Student: A tyrosine sits on a strand of this bacterial GNAT family acetyltransferase, in a site that also takes in a helix and loops. How does a 68-residue minibinder meet it?

The target is: MESDLYLETDRLIIRNHRLDDWEDLYEYLSIPEIYRFEPGKPLTREEAKIINRQRCESDVFLVVELKQKQKMIGHLYTARLKPDVFMTWELGYIFHPLYQNRGYCSEAAAAYCRYAFTTLRAHKVTAFCNPLNAPSWKVLENIGMEREGHIRQKAFFRTDERGNPIWHDAYAYGILNPLHV

The starting binder is: MSEEISAEEKFQILKAYAKNSDKFNDLVREFLAEKGVGVAGSRGDIPTLMLQLSDDDWRELEEKLKKQ

A model of the two together, with the target as the first chain:
Amino acid sequence: MESDLYLETDRLIIRNHRLDDWEDLYEYLSIPEIYRFEPGKPLTREEAKIINRQRCESDVFLVVELKQKQKMIGHLYTARLKPDVFMTWELGYIFHPLYQNRGYCSEAAAAYCRYAFTTLRAHKVTAFCNPLNAPSWKVLENIGMEREGHIRQKAFFRTDERGNPIWHDAYAYGILNPLHV
Amino acid sequence: MSEEISAEEKFQILKAYAKNSDKFNDLVREFLAEKGVGVAGSRGDIPTLMLQLSDDDWRELEEKLKKQ
């Protein structure tokens, strides 16, 4: 018997994907603006159906549902980093543009960190963010993460017209389990 | 002339891939990078990026995966 993840905050539910989430997922992942700091291309409806179905079997993607509207407004990505013995999880998130700058992402990310520290027994939660993505790293600072580094030319998501990688930097953030320090 | 790969076929390949080892993840990451698509950090983006490959690239990747 599988147990579903269920976290509740004042305004949000954080849970596993369901098959009927694909329309809400499509609504924000089809918006070109989302991909300014993300790899890939806006999803088509068919791609959203396939990806949502795949995510229903995922242990690393979580829906963020706004209770008032019963609507998926974004997702968390969370994965335990290797080696497992270091008890470190990575956290990421993408939110629907119309639901950004309302404290929802901070509320969800903070709730996940509390869950990770109390239930998963995580020692550390870490995150990476493009320095140019100020809304995103402000969320990390708002939930109590500390900036641990600035990594030059960490990755690329795309190439230019000549086929050359378009490199971007990353800020590294982390928060240590308050029960361990 | 390219042959379309059905949505169900793509889903089954993604499902089988998601249960594979880190070795398969590394192979797919390298393939995507050769096609100009970088994957930072985590495996979370890989299924979406595979799905968005052209049909020709998808077939090429599938052949490489079969040889593992």

Tutor: Every structure and outcome here is computed, not measured. That tyrosine, Tyr77, hydrogen-bonds to binder Ser42. Binder Phe11 and Leu51 rest on the target helix, while binder Glu8 and Lys15 form salt bridges with its Arg53 and Glu57. Each variant builds on the best so far, the working design, and only improvements carry forward.

Student: Would V37Y/Q52W hurt the binder's grip?

Tutor: Yes, predicted binding weakens greatly. Binder Val37 only grazes the target, but Gln52 hydrogen-bonds to target Glu47 and the Lys41 backbone. Tryptophan may not fit there, though the variant has no reliable pose to inspect.

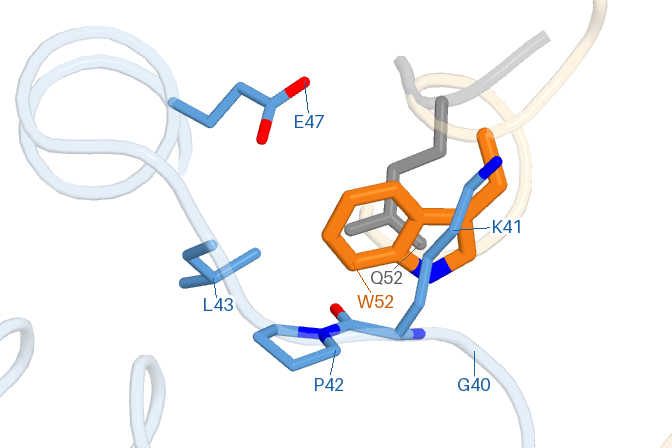
Q52W near target Lys41 and Glu47, with the old side chain gray, the new one orange and target residues blue. Throughout, dashed lines are the polar contacts of just the one model drawn; a bond that most other predictions lack is treated as absent in the text.

Student: In what direction, if any, would V37M/G38W move binding?

Tutor: Downward, in the prediction. In the binder's loop, Trp38 settles against target Phe156, while Met37 makes no lasting contact. Losing glycine's flexibility may cost more than the ring adds.

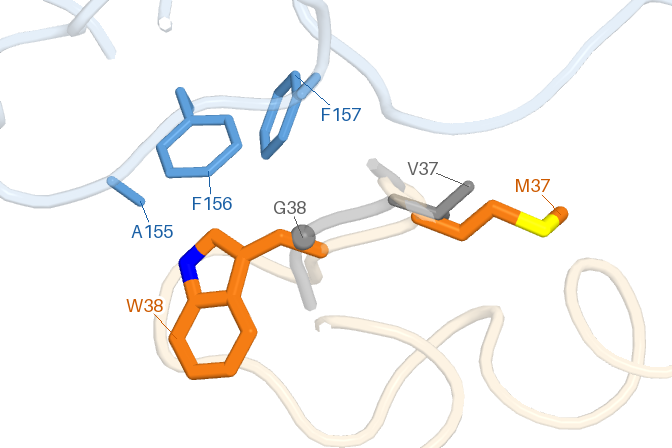
V37M/G38W beside target Phe156 and Phe157.

Student: Would L49Y/L51F disrupt binding?

Tutor: Yes, modelled binding drops sharply. The rings keep the leucines' target partners: Pro39 for position 49, and Glu47, Ile50 and Ile51 for position 51. But binder Asp45, Pro47 and Gln52 each lose a contact, suggesting that the bulk unseats the third helix.

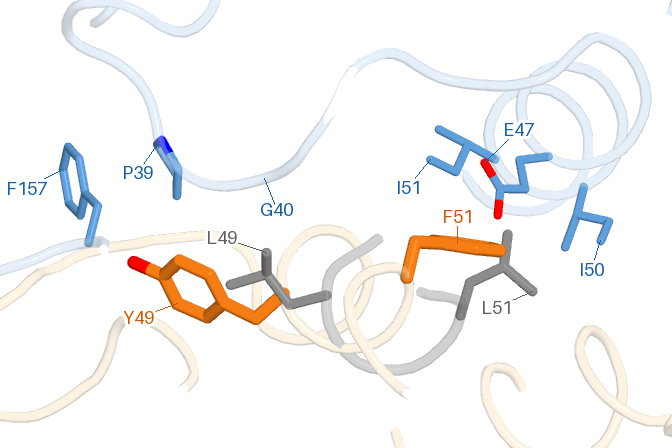
L49Y/L51F against target Pro39, Glu47, Ile50 and Ile51.

Student: Assess whether A18L/L49R damages binding.

Tutor: It doesn't; predicted binding is stable. Binder Arg49 still lies against target Pro39 and adds a hydrogen bond to its backbone, while binder position 18 still just brushes target Gln54. With no net gain, neither change is kept.

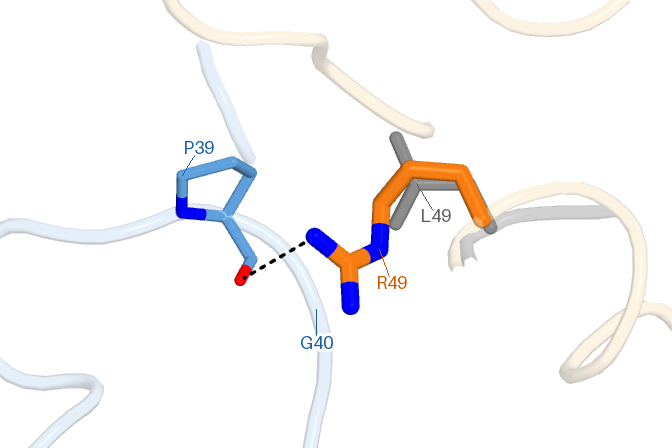
L49R beside target Pro39 and Gly40.

Student: Does V39I/L51N leave binding better or worse than the working design's?

Tutor: Far worse, as computed, with no dependable pose. Binder Val39 only skims target Phe156, whereas Leu51 covers two target isoleucines. Short, polar asparagine probably suits that greasy patch poorly.

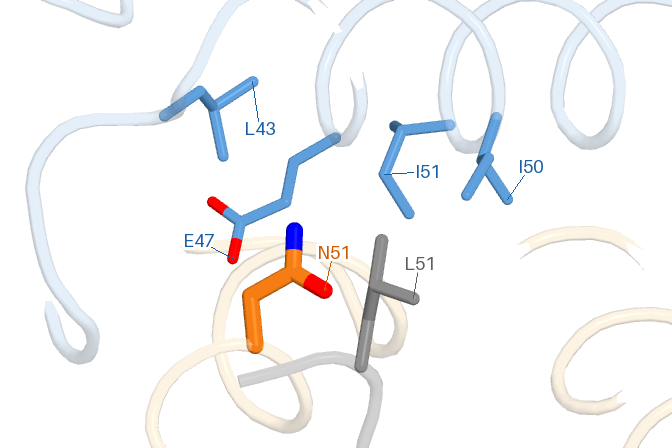
L51N, laid onto the earlier pose, near target Ile50 and Ile51.

Student: Does S42A/L51A improve affinity?

Tutor: No, predicted affinity drops. Binder Ala51 reaches only target Ile51, giving up Glu47 and Ile50. Binder Ala42 hydrogen-bonds to target Tyr77 through its backbone but lacks serine's packing. Either loss could matter.

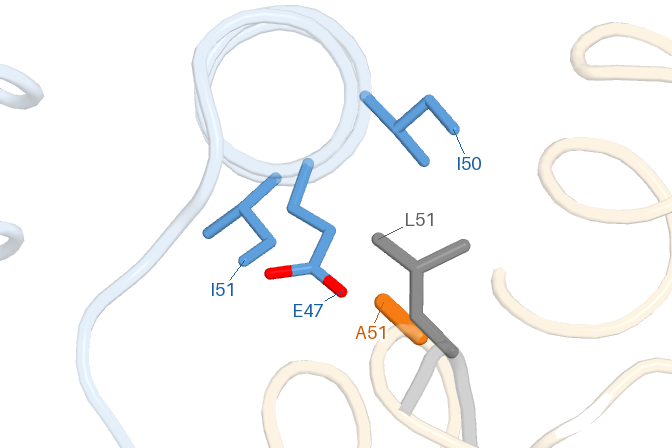
L51A facing target Glu47, Ile50 and Ile51.

Student: Would F11P/L51Q loosen the binder's hold?

Tutor: Yes, severely in the prediction, and no trustworthy pose emerges. Proline removes the ring lying on target Arg53 and Gln54 and may distort the binder's first helix. Glutamine again offers a polar group to the target isoleucines.

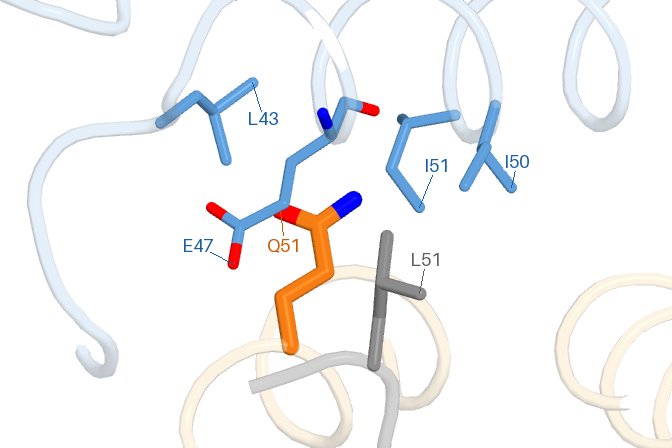
L51Q, laid onto the earlier pose, near target Ile50 and Ile51.

Student: Which way, if any, would F24N/A40S move binding?

Tutor: Upward, as modelled, so this becomes the working design. Binder position 24 has no stable target contact before or after, and Ser40 touches target Phe157 just as alanine does. Binder Lys10 gains packing against target Ile50, but other contacts vanish, leaving the improvement unexplained.

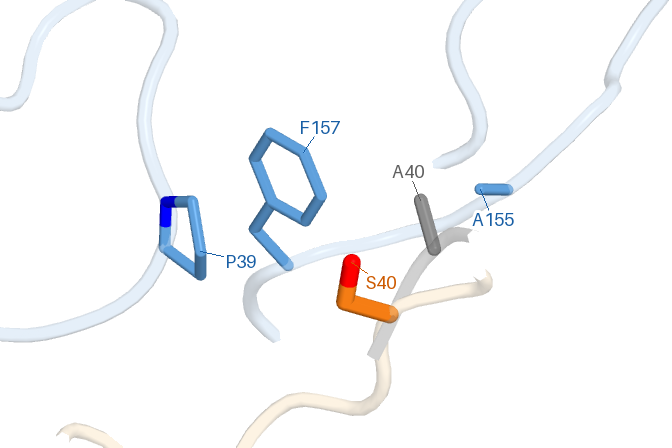
A40S near target Pro39 and Phe157.

Student: Would K15Y/G38R disrupt binding?

Tutor: Yes, the expected loss is large. Binder Tyr15 forfeits lysine's salt bridge with target Glu57. Binder Arg38 leans on target Phe156, but replacing that glycine may again strain the loop.

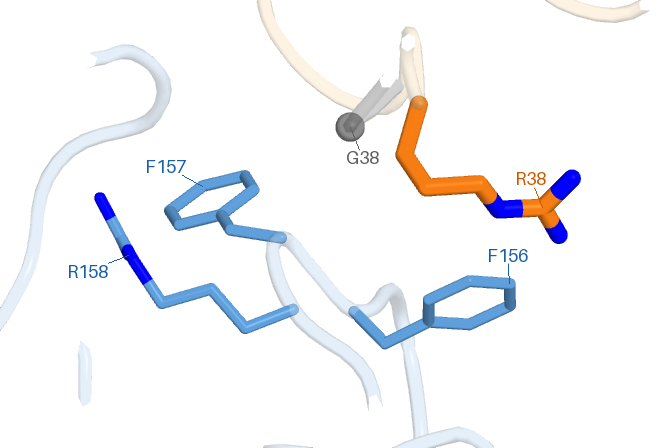
G38R beside target Phe156, Phe157 and Arg158.

Student: Assess whether E8K/R43Q damages binding.

Tutor: It does; predicted binding suffers, and the pose shifts. Binder Lys8 loses the salt bridge to target Arg53 and may be repelled by it. Binder Gln43 also gives up arginine's faint contacts around target Tyr77.

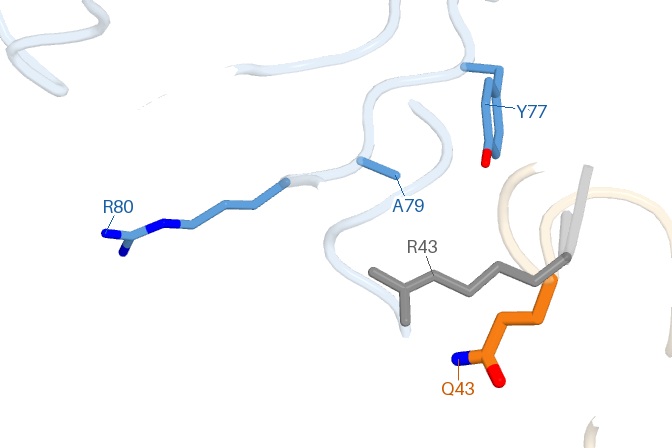
R43Q near target Tyr77, Ala79 and Arg80.

Student: Is binding better or worse with L49M/Q52Y?

Tutor: Much worse, by prediction. Binder Met49 stays on target Pro39, and Tyr52 keeps contact with target Lys41 while adding Gly40 and a hydrogen bond. These contacts don't explain the fall, although both variants with an aromatic residue at 52 fare badly.

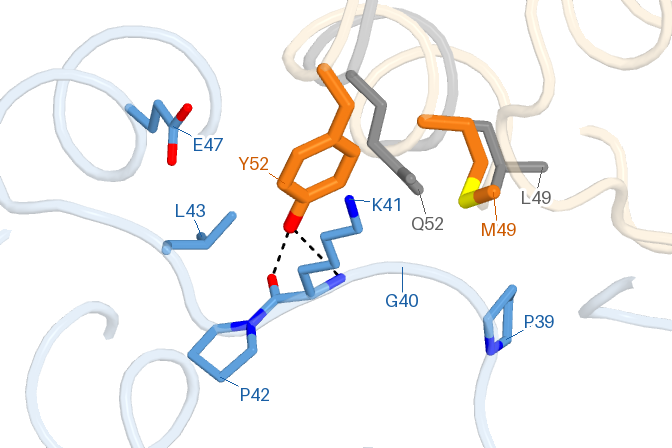
L49M/Q52Y along target Pro39, Gly40 and Lys41.

Student: Does A33L/G44R improve affinity?

Tutor: Yes, computed affinity improves, and both changes carry forward. Binder Leu33 reaches target Phe156, which alanine does not. Binder Arg44 lies against target Phe61 and Tyr77, which glycine scarcely meets; arginine's long chain and flat tip suit aromatic rings. Binder Val39 also gains a backbone hydrogen bond with target Phe157. Either change could be responsible.

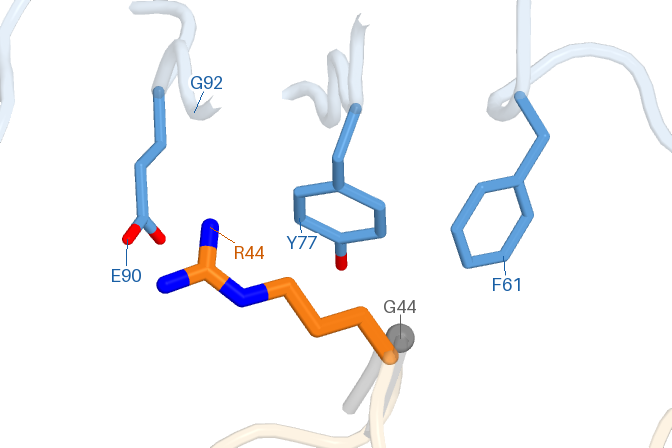
G44R beside target Phe61, Tyr77 and Glu90.

Student: Would F11Y/S40P hurt the grip?

Tutor: Yes, it is expected to weaken binding. Binder Tyr11 keeps the ring's packing and adds a hydrogen bond to target Glu57, but binder Pro40 loses target Phe157. Proline's rigidity may misshape the loop.

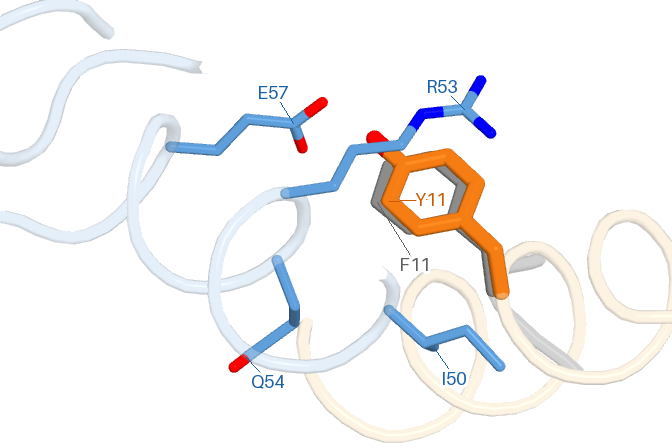
F11Y beside target Arg53, Gln54 and Glu57.

Student: In what direction, if any, would A7L/K15P move binding?

Tutor: Steeply downward, as modelled. Binder Leu7 extends its contact from target Ile50 to Glu46 and Glu47, but binder Pro15 loses the bridge to target Glu57 and probably disturbs its own helix.

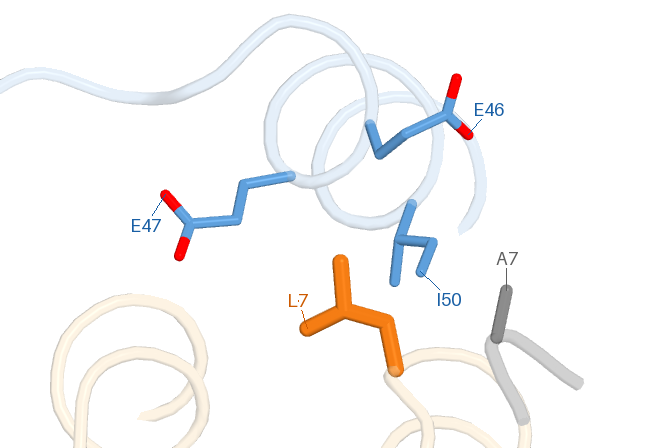
A7L near target Glu46, Glu47 and Ile50.

Student: Would K10M/R44E disrupt binding?

Tutor: Yes, predicted binding declines. Binder Met10 keeps target Ile50, and binder Glu44 still meets target Phe61 and Tyr77, adding Val60. Since packing survives, charge is a plausible cause: target Glu90 lies near the new glutamate.

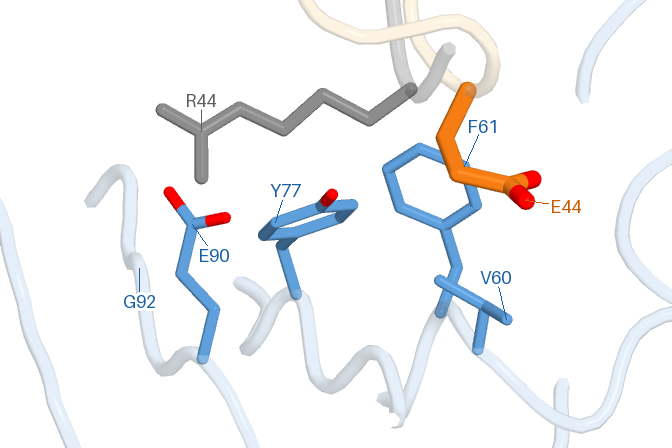
R44E among target Val60, Phe61, Tyr77 and Glu90.

Student: Assess whether T48A/W58L damages binding.

Tutor: It doesn't; computed binding improves, and both changes join the working design. Binder Ala48 keeps threonine's contact with target Ile51, position 58 has no steady target partner either way, and binder Gln52 regains its hydrogen bond to target Glu47. Alanine may stabilize the third helix, but its effect isn't isolated.

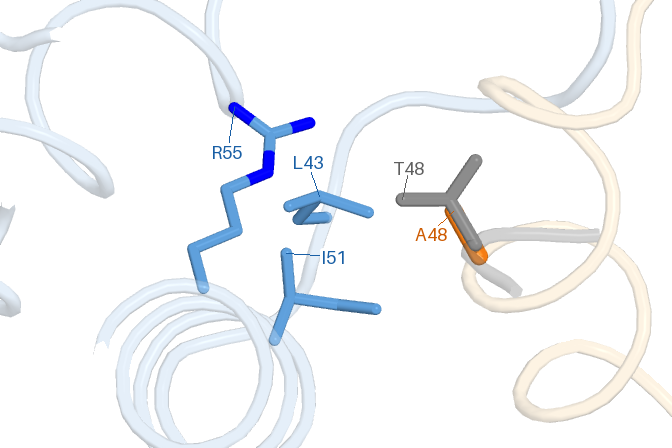
T48A near target Leu43, Ile51 and Arg55.

Student: Does D45N/Q52E leave binding better or worse?

Tutor: Worse, in the prediction. Binder Asn45 stays on target Pro39 and removes a negative charge near target Glu38, which looks helpful. Binder Glu52, however, loses the hydrogen bond to target Glu47. This pair alone can't show which change costs more.

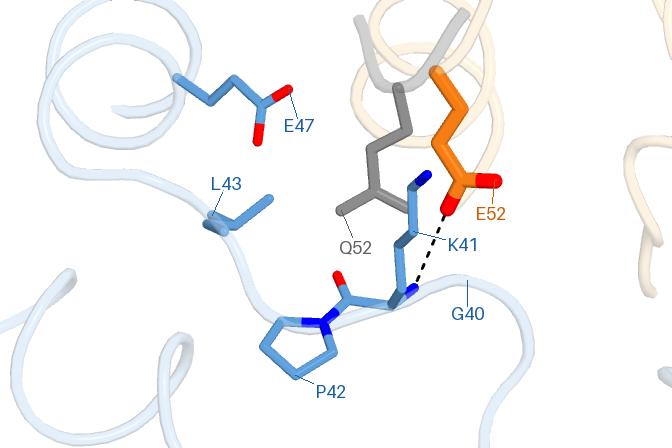
Q52E near target Gly40, Lys41 and Glu47.

Student: Does E30D/Q52E improve affinity?

Tutor: No, predicted affinity is steady, so the working design stays. Binder position 30 makes no lasting target contact, and Glu52 again holds the target Lys41 backbone while losing Glu47. Q52E therefore seems tolerable, which points to D45N in the previous variant.

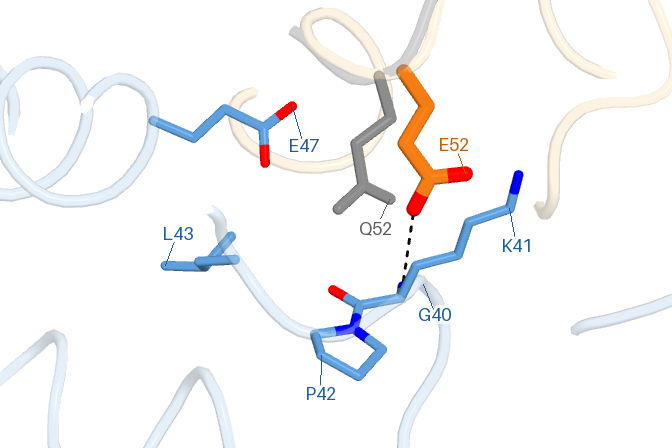
Q52E beside target Gly40, Lys41 and Glu47.

Student: Which design comes out best overall?

Tutor: The one carrying F24N/A33L/A40S/G44R/T48A/W58L, with a confidently modelled interface and far better predicted binding than the start.

Its sequence is: MSEEISAEEKFQILKAYAKNSDKNNDLVREFLLEKGVGVSGSRRDIPALMLQLSDDDLRELEEKLKKQ

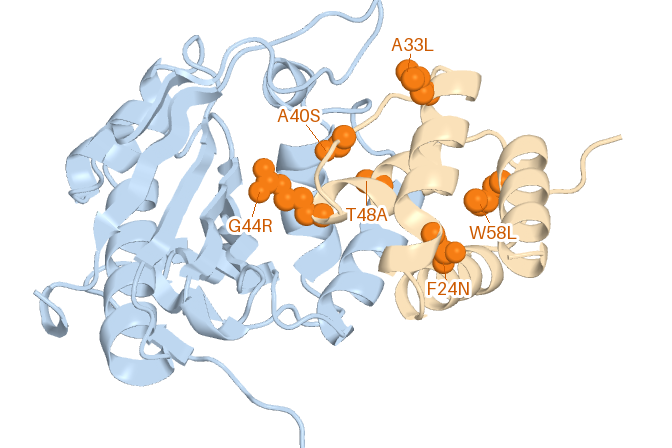
The final complex, with the target pale blue, the binder pale orange and side chains that differ from the start as orange spheres.

Student: What does this target want from a binder?

Tutor: The changes come in pairs, so single-residue preferences are inferences. Against the target helix, the predictions favor a medium hydrophobic side chain, binder Leu51, on the two isoleucines, with small Ala48 nearby. They also favor binder Phe11 on target Arg53 and Gln54, flanked by an acid at binder position 8 and a base at 15.

At the target's aromatic residues, they favor binder Arg44 on Phe61 and Tyr77, binder Leu33 on Phe156, and a binder loop of Gly38, Val39 and Ser40 beside Phe157. Along target Pro39 to Lys41, they favor binder Asp45, leucine or arginine at 49, and glutamine or glutamate at 52.

In the binder, they disfavor tiny, polar or aromatic residues at 51, aromatics at 52, bulk at 38, charge reversal at 8 or 44, and proline at 11, 15 or 40. Several variants gain a contact yet lose predicted affinity, so weigh each new contact against what it displaces.